# Designing a nanobody against a heavy-metal-associated domain

The target is a heavy-metal-associated domain-containing protein from a Nitrososphaerales archaeon.

Target sequence: MVDLKEKQRIRVRIVGMDCYSCSLLLDRTLRRVKGIERVRVNYVLDTVFVEFDPSIISENDILQMIKKKTGYDAFINH

Starting nanobody, numbered sequentially: QVQLQESGGGLVQAGGSLRLSCAASGSISSRYIPGWYRQAPGKEREFVAAILLDGDTLYADSVKGRFTISRDNAKNTVYLQMNSLKPEDTAVYYCAVYYAGAGSYGYWGQGTQVTVSS

The predicted pose of the binder on its target:
């Protein structure tokens, strides 16, 4: 069976992201992170889709990095 | 309440340099992320540079290596040093700060025109 688990996808909820320019900053911040391969920010829904390599970065690392670099509180609904 | 005013724009020949300043009226908390954005006629506003909360600097790919963002907290001022300017850099440049805590919001300047002639 082909191993389809090498990359993971999460939808991150961002507290209070309510402007397009704020979403551009978050998008560019995450795209430079090693291990993150795809980022799509939807500021209307306060969500960020993140595709990442779990051998390089964890879900918790992503959440902590968002808070540390941008100040947004974030969580993942599974 | 914060008001932002850009200055330093103008007309410059390709290959030249400009330094933009963004002066803030009022105190800017360390929780604000200062940044620069630009908009050319007929195009969407695009990200140029920012200073993240951990002090890391972030640049658009199109300006990396040519532009440098910095700030002087004592003067409540953010700068954008623009070197090796190209005609494609022609735009209105906006300074912005935003606060991403509870009730997140942002403040924008009115913009300053940068025109790069060939």
């Amino acid at each position: 069976m082909v191993d389809l688990k090498e990359k993971q996808r999460i939808r991150v909820r961002i507290v209070g992201m309510d402007c397009y320019s704020c979403s551009l900053l978050l998008d560019r911040t995450l795209r430079r992170v090693k291990g993150i391969e795809r980022v799509r920010v939807n500021y209307v829904l306060d969500t960020v889709f993140v595709e990442f390599d779990p051998s390089i970065i964890s879900e918790n690392d992503i959440l902590q990095m968002i808070k540390k670099k941008t100040g947004y509180d974030a969580f993942i609904n599974h | 309440q914060v008001q932002l005013q850009e200055s330093g724009g103008g007309l410059v020949q390709a290959g030249g340099s400009l330094r933009l300043s963004c002066a803030a009226s009022g105190s800017i908390s360390s929780r604000y992320i200062p940044g620069w954005y630009r908009q050319a006629p007929g195009k969407e506003r695009e990200f140029v540079a920012a200073i993240l909360l951990d002090g890391d600097t972030l640049y658009a790919d199109s300006v990396k290596g040519r532009f440098t963002i910095s700030r002087d907290n004592a003067k409540n001022t953010v700068y954008l040093q623009m070197n090796s300017l190209k005609p494609e850099d022609t735009a209105v440049y906006y300074c912005a700060v935003y606060y991403a805590g509870a009730g997140s919001y942002g403040y924008w300047g009115q913009g300053t025109q940068v025109t790069v002639s060939s």

Nothing here is measured in a lab: every structure and every outcome is a computed prediction.

## Trial 1: L58→D

What happens when the binder's L58, in CDR2, becomes aspartate?

Result: The mutation is expected to enhance affinity greatly. Leucine rests against the target's R28, T29 and R32, whereas aspartate forms salt bridges with both arginines. A negative charge probably suits this positive stretch of helix better than a hydrocarbon does. This design becomes the running best.

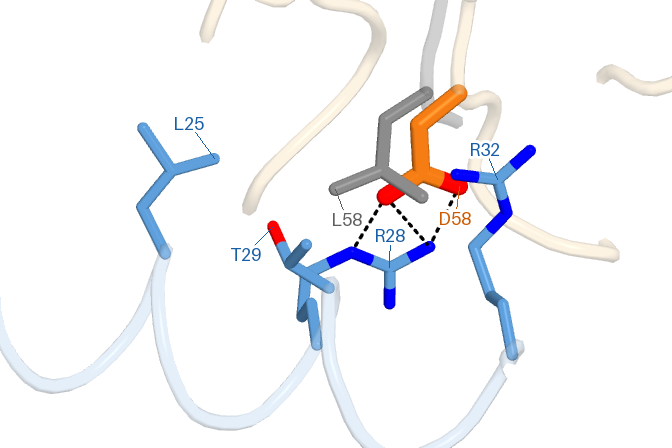
L58→D beside the target's L25, R28, T29 and R32, with the old side chain gray, the new one orange and target residues blue. Each close-up shows one of several predicted models, with close polar atoms joined by dashes; some don't hold up in repeat predictions, and the text doesn't count them.

## Trial 2: L53→V

How does the shorter valine fare at the binder's CDR2 position 53?

Result: Computed binding goes down, so L53 stays. Both residues make a backbone hydrogen bond with the target's K69 and lie against K69 and T70. These shared contacts do not explain the drop, though leucine may fill the space better.

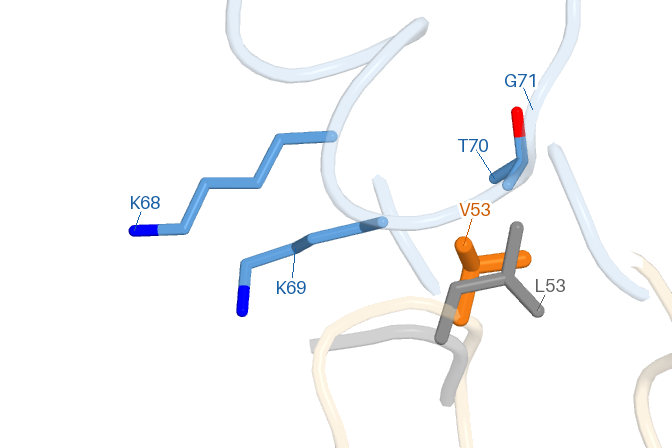
L53→V with the target's K68, K69, T70 and G71.

## Trial 3: A100→V and S104→E

What follows from placing valine and glutamate together in the binder's CDR3?

Result: The pair is predicted to impair binding and is dropped. V100 keeps alanine's contacts with the target's T70 and Y72 and adds G71. E104 gives up serine's hydrogen bonds to the target's G16, D18, C19 and Y72, and sits near the negative D18. Repulsion is a plausible cause, but neither mutation is tested alone.

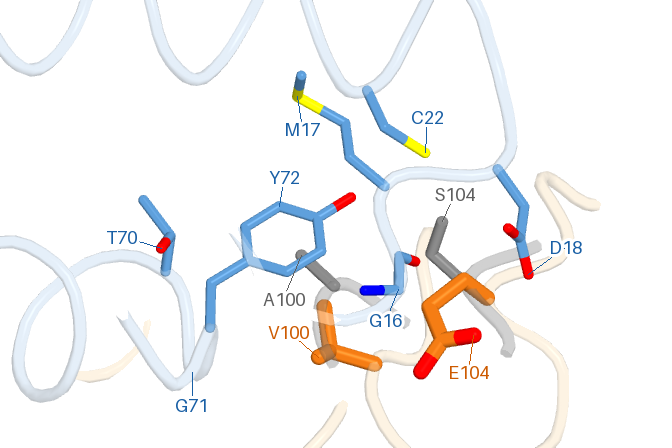
A100→V and S104→E with the target's G16, M17, D18, C22, T70, G71 and Y72.

## Trial 4: D58→S

Can serine stand in for the binder's D58?

Result: The swap is predicted to destabilize the complex severely, and D58 remains. No reliable binding arrangement emerges. Serine is polar but neutral, so it cannot reproduce aspartate's salt bridges to the target's R28 and R32.

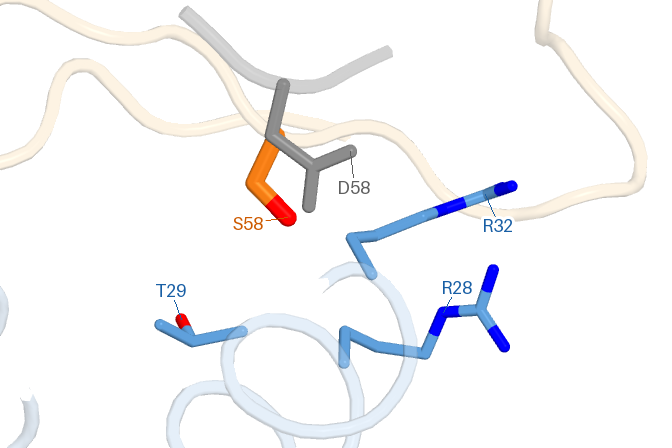
D58→S with the target's R28, T29 and R32.

## Trial 5: D58→G

What if the binder has no side chain at position 58?

Result: Glycine is expected to reduce affinity sharply and is set aside. The model cannot place this binder with confidence. Glycine offers the target's R28 and R32 neither charge nor packing, which likely accounts for the loss.

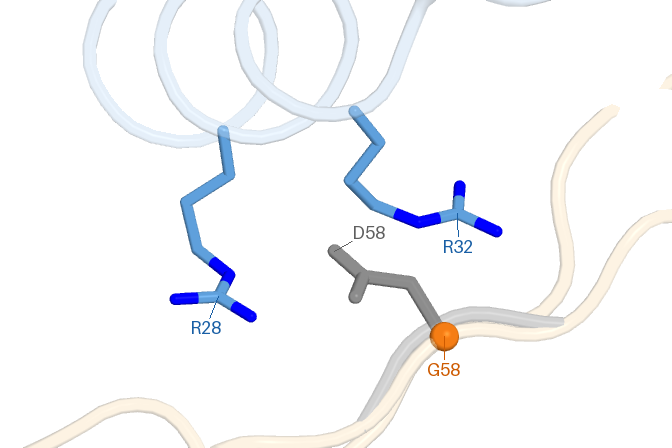
D58→G laid onto the earlier design's pose, with the target's R28 and R32.

## Trial 6: Y98→L and Y105→K

How does the binder respond when these CDR3 tyrosines become leucine and lysine?

Result: Together the mutations are predicted to improve binding, and both enter the running best. Y98 lies against the target's C19, S21 and C22, while L98 meets S21, C22 and L25, a nonpolar neighbor that may suit it. Position 105 only grazes the target's C19 and C22 before and after. Neither mutation can be credited separately.

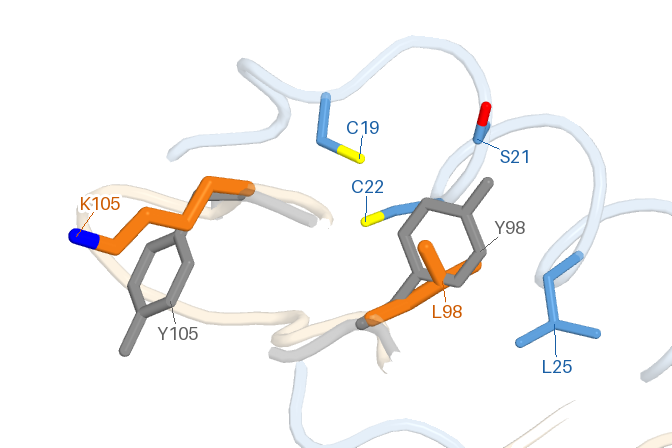
Y98→L and Y105→K with the target's C19, S21, C22 and L25.

## Trial 7: L53→R

What does arginine do in place of the binder's L53?

Result: Computed binding goes down steeply, and leucine is retained. The backbone hydrogen bond to the target's K69 survives, but packing shifts from K69 and T70 to T70 and G71. The new positive charge also comes close to the target's K67, which probably repels it.

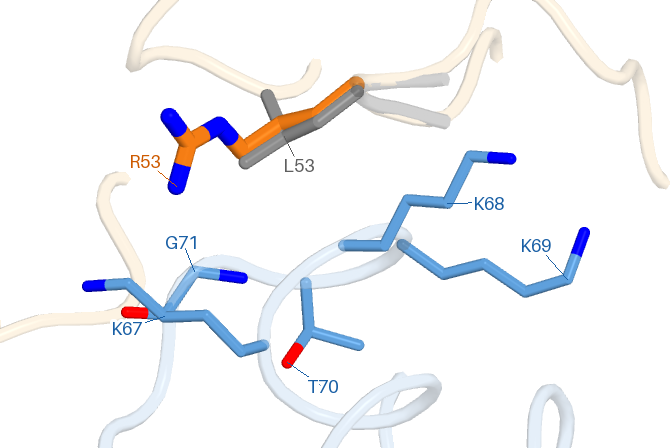
L53→R with the target's K67, K68, K69, T70 and G71.

## Trial 8: D58→T

How does threonine compare with aspartate at the binder's position 58?

Result: Threonine is expected to hurt, leaving the running best unchanged. It touches the target's R28 but makes no salt bridges, and the binder's D56 loses its own bridge to R32. New framework contacts with the target's Y20, S21 and L25 apparently do not compensate.

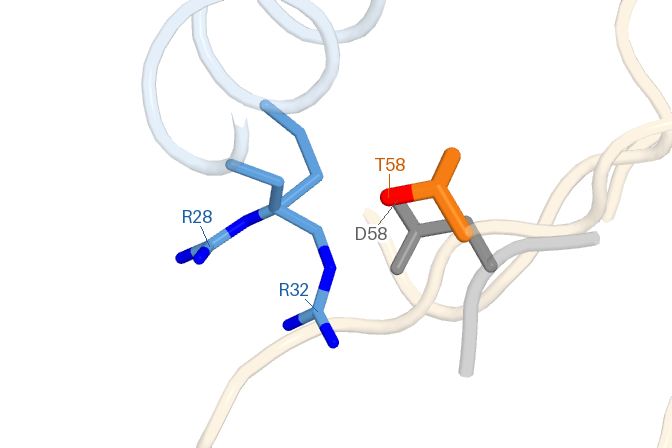
D58→T with the target's R28 and R32.

## Trial 9: D54→G

What is the effect of glycine at the binder's CDR2 position 54?

Result: A large drop in affinity is predicted, so D54 is kept. Aspartate nestles against the target's K68 and K69 and forms a salt bridge with K69. With glycine, no dependable model of the complex appears, perhaps through lost charge pairing, a looser loop or both.

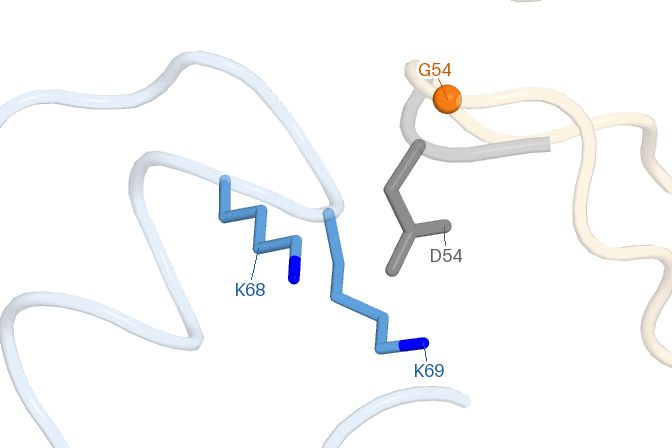
D54→G with the target's K68 and K69.

## Trial 10: L98→K

How does lysine fare at the binder's position 98?

Result: It is predicted to impair binding badly and is discarded. Leucine sits against the target's S21, C22 and L25, whereas the lysine variant finds no convincing position on the target. This uncharged patch accommodates tyrosine and leucine, but probably offers a positive charge no partner.

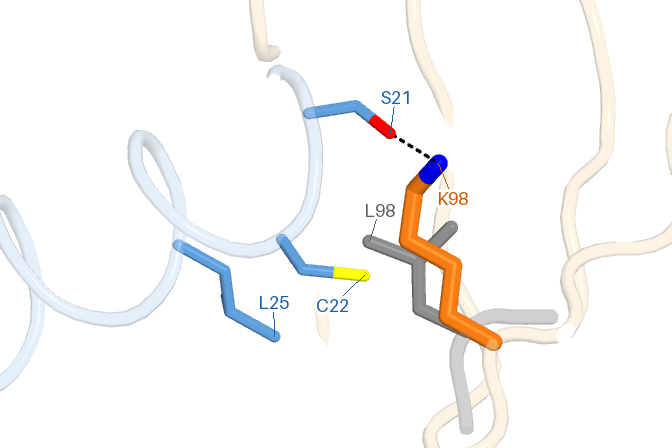
L98→K with the target's S21, C22 and L25.

## Trial 11: G101→P

What happens when proline replaces the binder's G101 in CDR3?

Result: Proline is predicted to destabilize the complex, so glycine stays. Either residue only brushes the target, near G16 and Y72, but neighboring contacts change. The binder gains backbone hydrogen bonds to the target's D18 and Y72, while its L98 loses L25 and its A100 loses T70. The rigid ring may reshape the loop unfavorably.

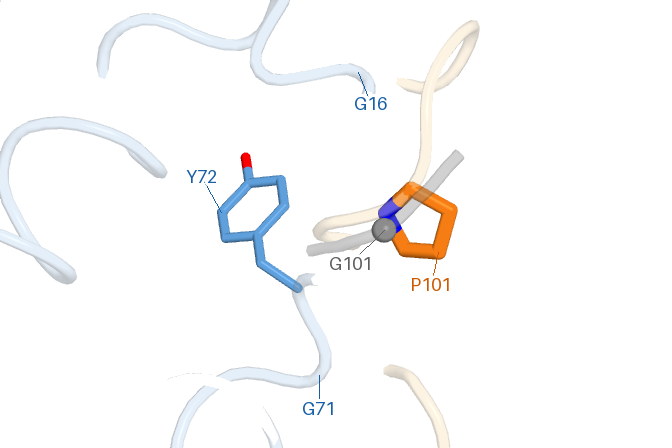
G101→P with the target's G16, G71 and Y72.

## Trial 12: Y59→N and S104→P

What comes of pairing asparagine in the binder's CDR2 with proline in its CDR3?

Result: This combination is expected to reduce affinity and is not carried forward. N59 keeps tyrosine's backbone hydrogen bond to the target's R28. P104 loses serine's hydrogen bonds and makes no lasting contact, although the binder's K105 gains a salt bridge with the target's D18. Packing on the target's L25 and T70 also diminishes. Either mutation could be responsible.

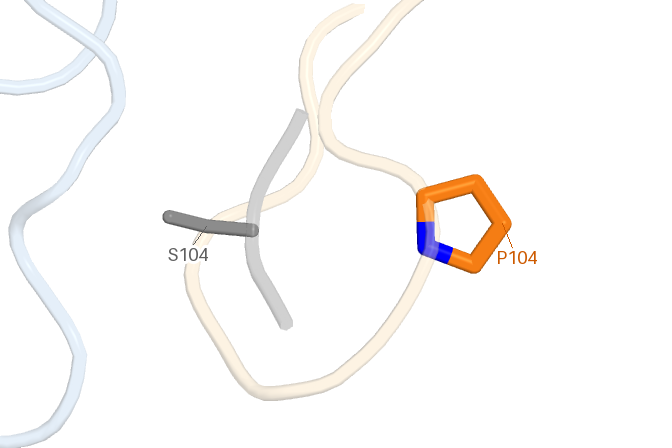
S104→P with the old binder laid onto the new pose and no target residue close enough to be drawn.

## Trial 13: Y99→L

What does exchanging the binder's CDR3 residue Y99 for leucine do?

Result: Computed binding goes down by a wide margin, and Y99 remains. Tyrosine only skims the target's C22, and leucine makes no consistent contact, so direct interactions explain little. The binder's S104 loses its hydrogen bonds to the backbone of the target's G16, D18 and C19, suggesting that Y99 supports the shape of CDR3.

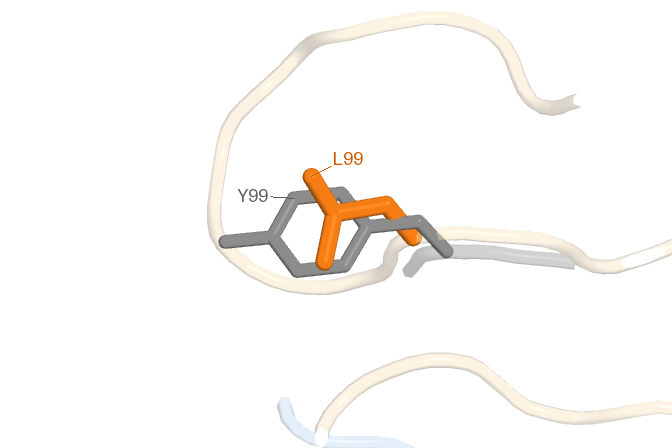
Y99→L, with no target residue near enough to be drawn.

## Trial 14: A100→M

How does methionine perform at the binder's position 100?

Result: The mutation is expected to help and joins the running best. Alanine touches the target's T70 and Y72. Methionine keeps those contacts and also reaches C22, L25 and L26, so its long, flexible side chain seems to fill a largely hydrophobic pocket.

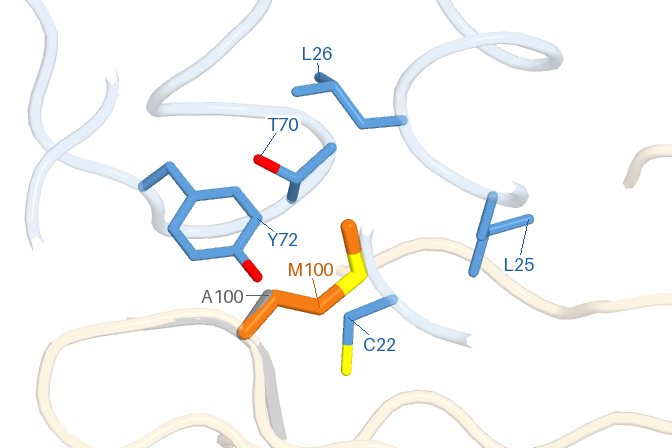
A100→M with the target's C22, L25, L26, T70 and Y72.

## Trial 15: D58→T

With M100 now in the binder, what does threonine do at position 58?

Result: It is again predicted to impair binding, and D58 is retained. Threonine only leans on the target's R28, while the binder's D56 and T57 lose their bonds to R32. A new salt bridge from the binder's D61 to R28 appears insufficient to replace those of D58.

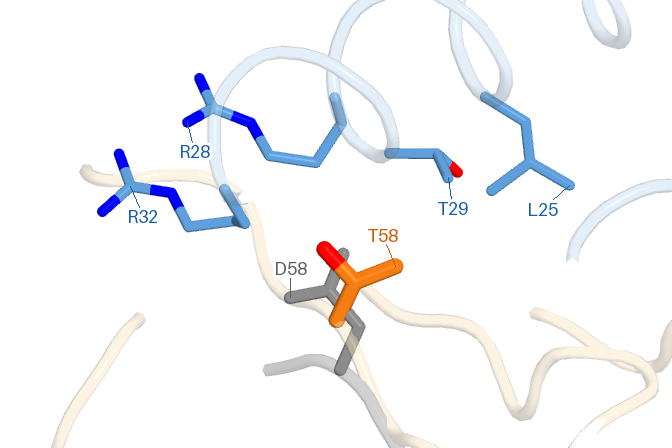
D58→T with the target's L25, R28, T29 and R32.

## Trial 16: S104→T

What changes when the binder's S104 becomes threonine?

Result: Computed binding stays about level, and the running best keeps serine. Serine hydrogen-bonds to the target's G16 backbone and Y72, whereas threonine holds no stable contact. Those bonds therefore seem dispensable in this design.

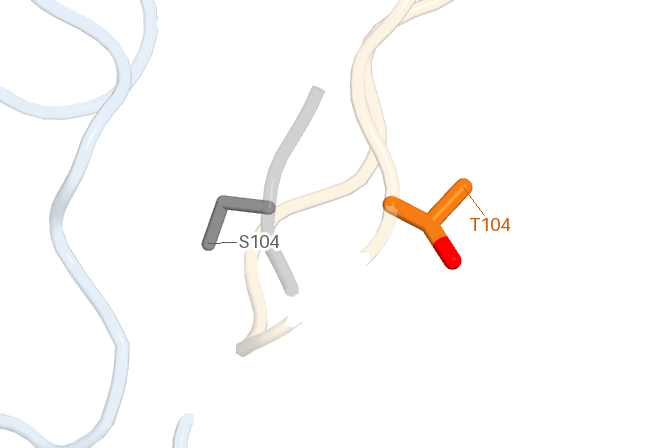
S104→T with the old binder laid onto the new pose and no target residue within drawing range.

## Trial 17: M100→F

How does an aromatic ring compare with methionine at the binder's position 100?

Result: Phenylalanine is expected to reduce affinity, so M100 stays. The ring meets the target's C22, L25, T70 and Y72 but misses L26. The binder's R31 also loses the target's G71, and its I33 loses L25. A rigid ring may fit this pocket less well than a flexible chain.

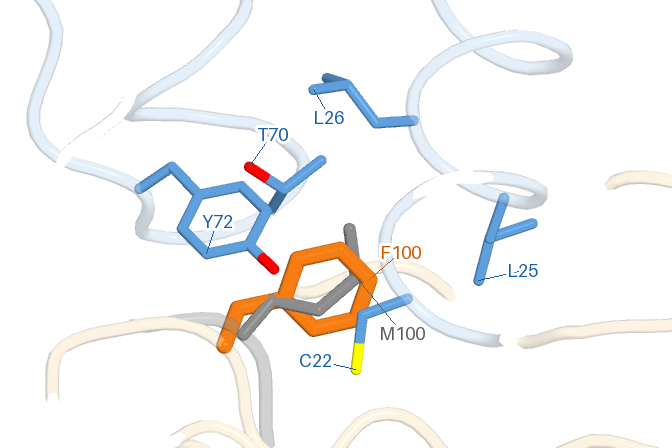
M100→F with the target's C22, L25, L26, T70 and Y72.

## Trial 18: D58→W

What does tryptophan do at the binder's position 58?

Result: It is predicted to destabilize the complex greatly and is not adopted. No trustworthy bound structure results. Tryptophan cannot make aspartate's salt bridges with the target's R28 and R32, and its bulk may crowd the site.

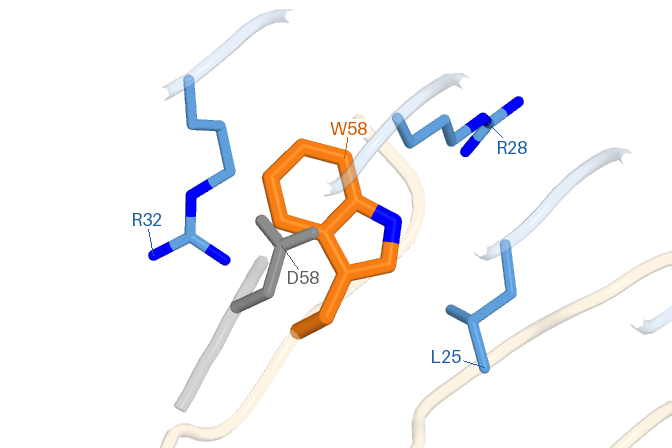
D58→W with the target's L25, R28 and R32.

## The final design

The overall best comes from trial 14 and carries L58→D, Y98→L, A100→M and Y105→K. It is predicted to bind far better than the starting nanobody, with a confidently modelled interface.

Final sequence: QVQLQESGGGLVQAGGSLRLSCAASGSISSRYIPGWYRQAPGKEREFVAAILLDGDTDYADSVKGRFTISRDNAKNTVYLQMNSLKPEDTAVYYCAVLYMGAGSKGYWGQGTQVTVSS

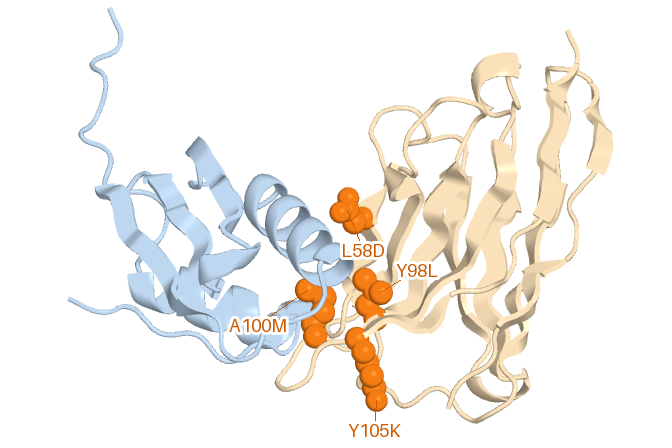
The whole final complex, with the target pale blue, the binder pale orange and side chains that differ from the start as orange spheres.

## What this target wants from a binder

The predictions favor an acidic CDR2 facing the target's positive residues. The binder's D58 pairs with R28 and R32 and outperforms every alternative tried, while its D54 pairs with K69 and its D56 with R32 and K69. At binder position 53, leucine against the target's K69 and T70 is preferred to valine and especially to arginine.

In CDR3, the predictions favor flexible, nonpolar side chains. The binder's M100 reaches among the target's C22, L25, L26, T70 and Y72, and does better than alanine or phenylalanine. Its L98 covers the target's S21, C22 and L25, though its predicted benefit is seen only together with K105.

The models argue against removing the charge at binder position 58, placing glycine at 54, or adding positive charge at 53 or 98. Glutamate at 104, near the target's D18, is suspect, while threonine there is tolerated. They also favor keeping the binder's Y99 and G101, which hardly touch the target but may hold CDR3 in shape.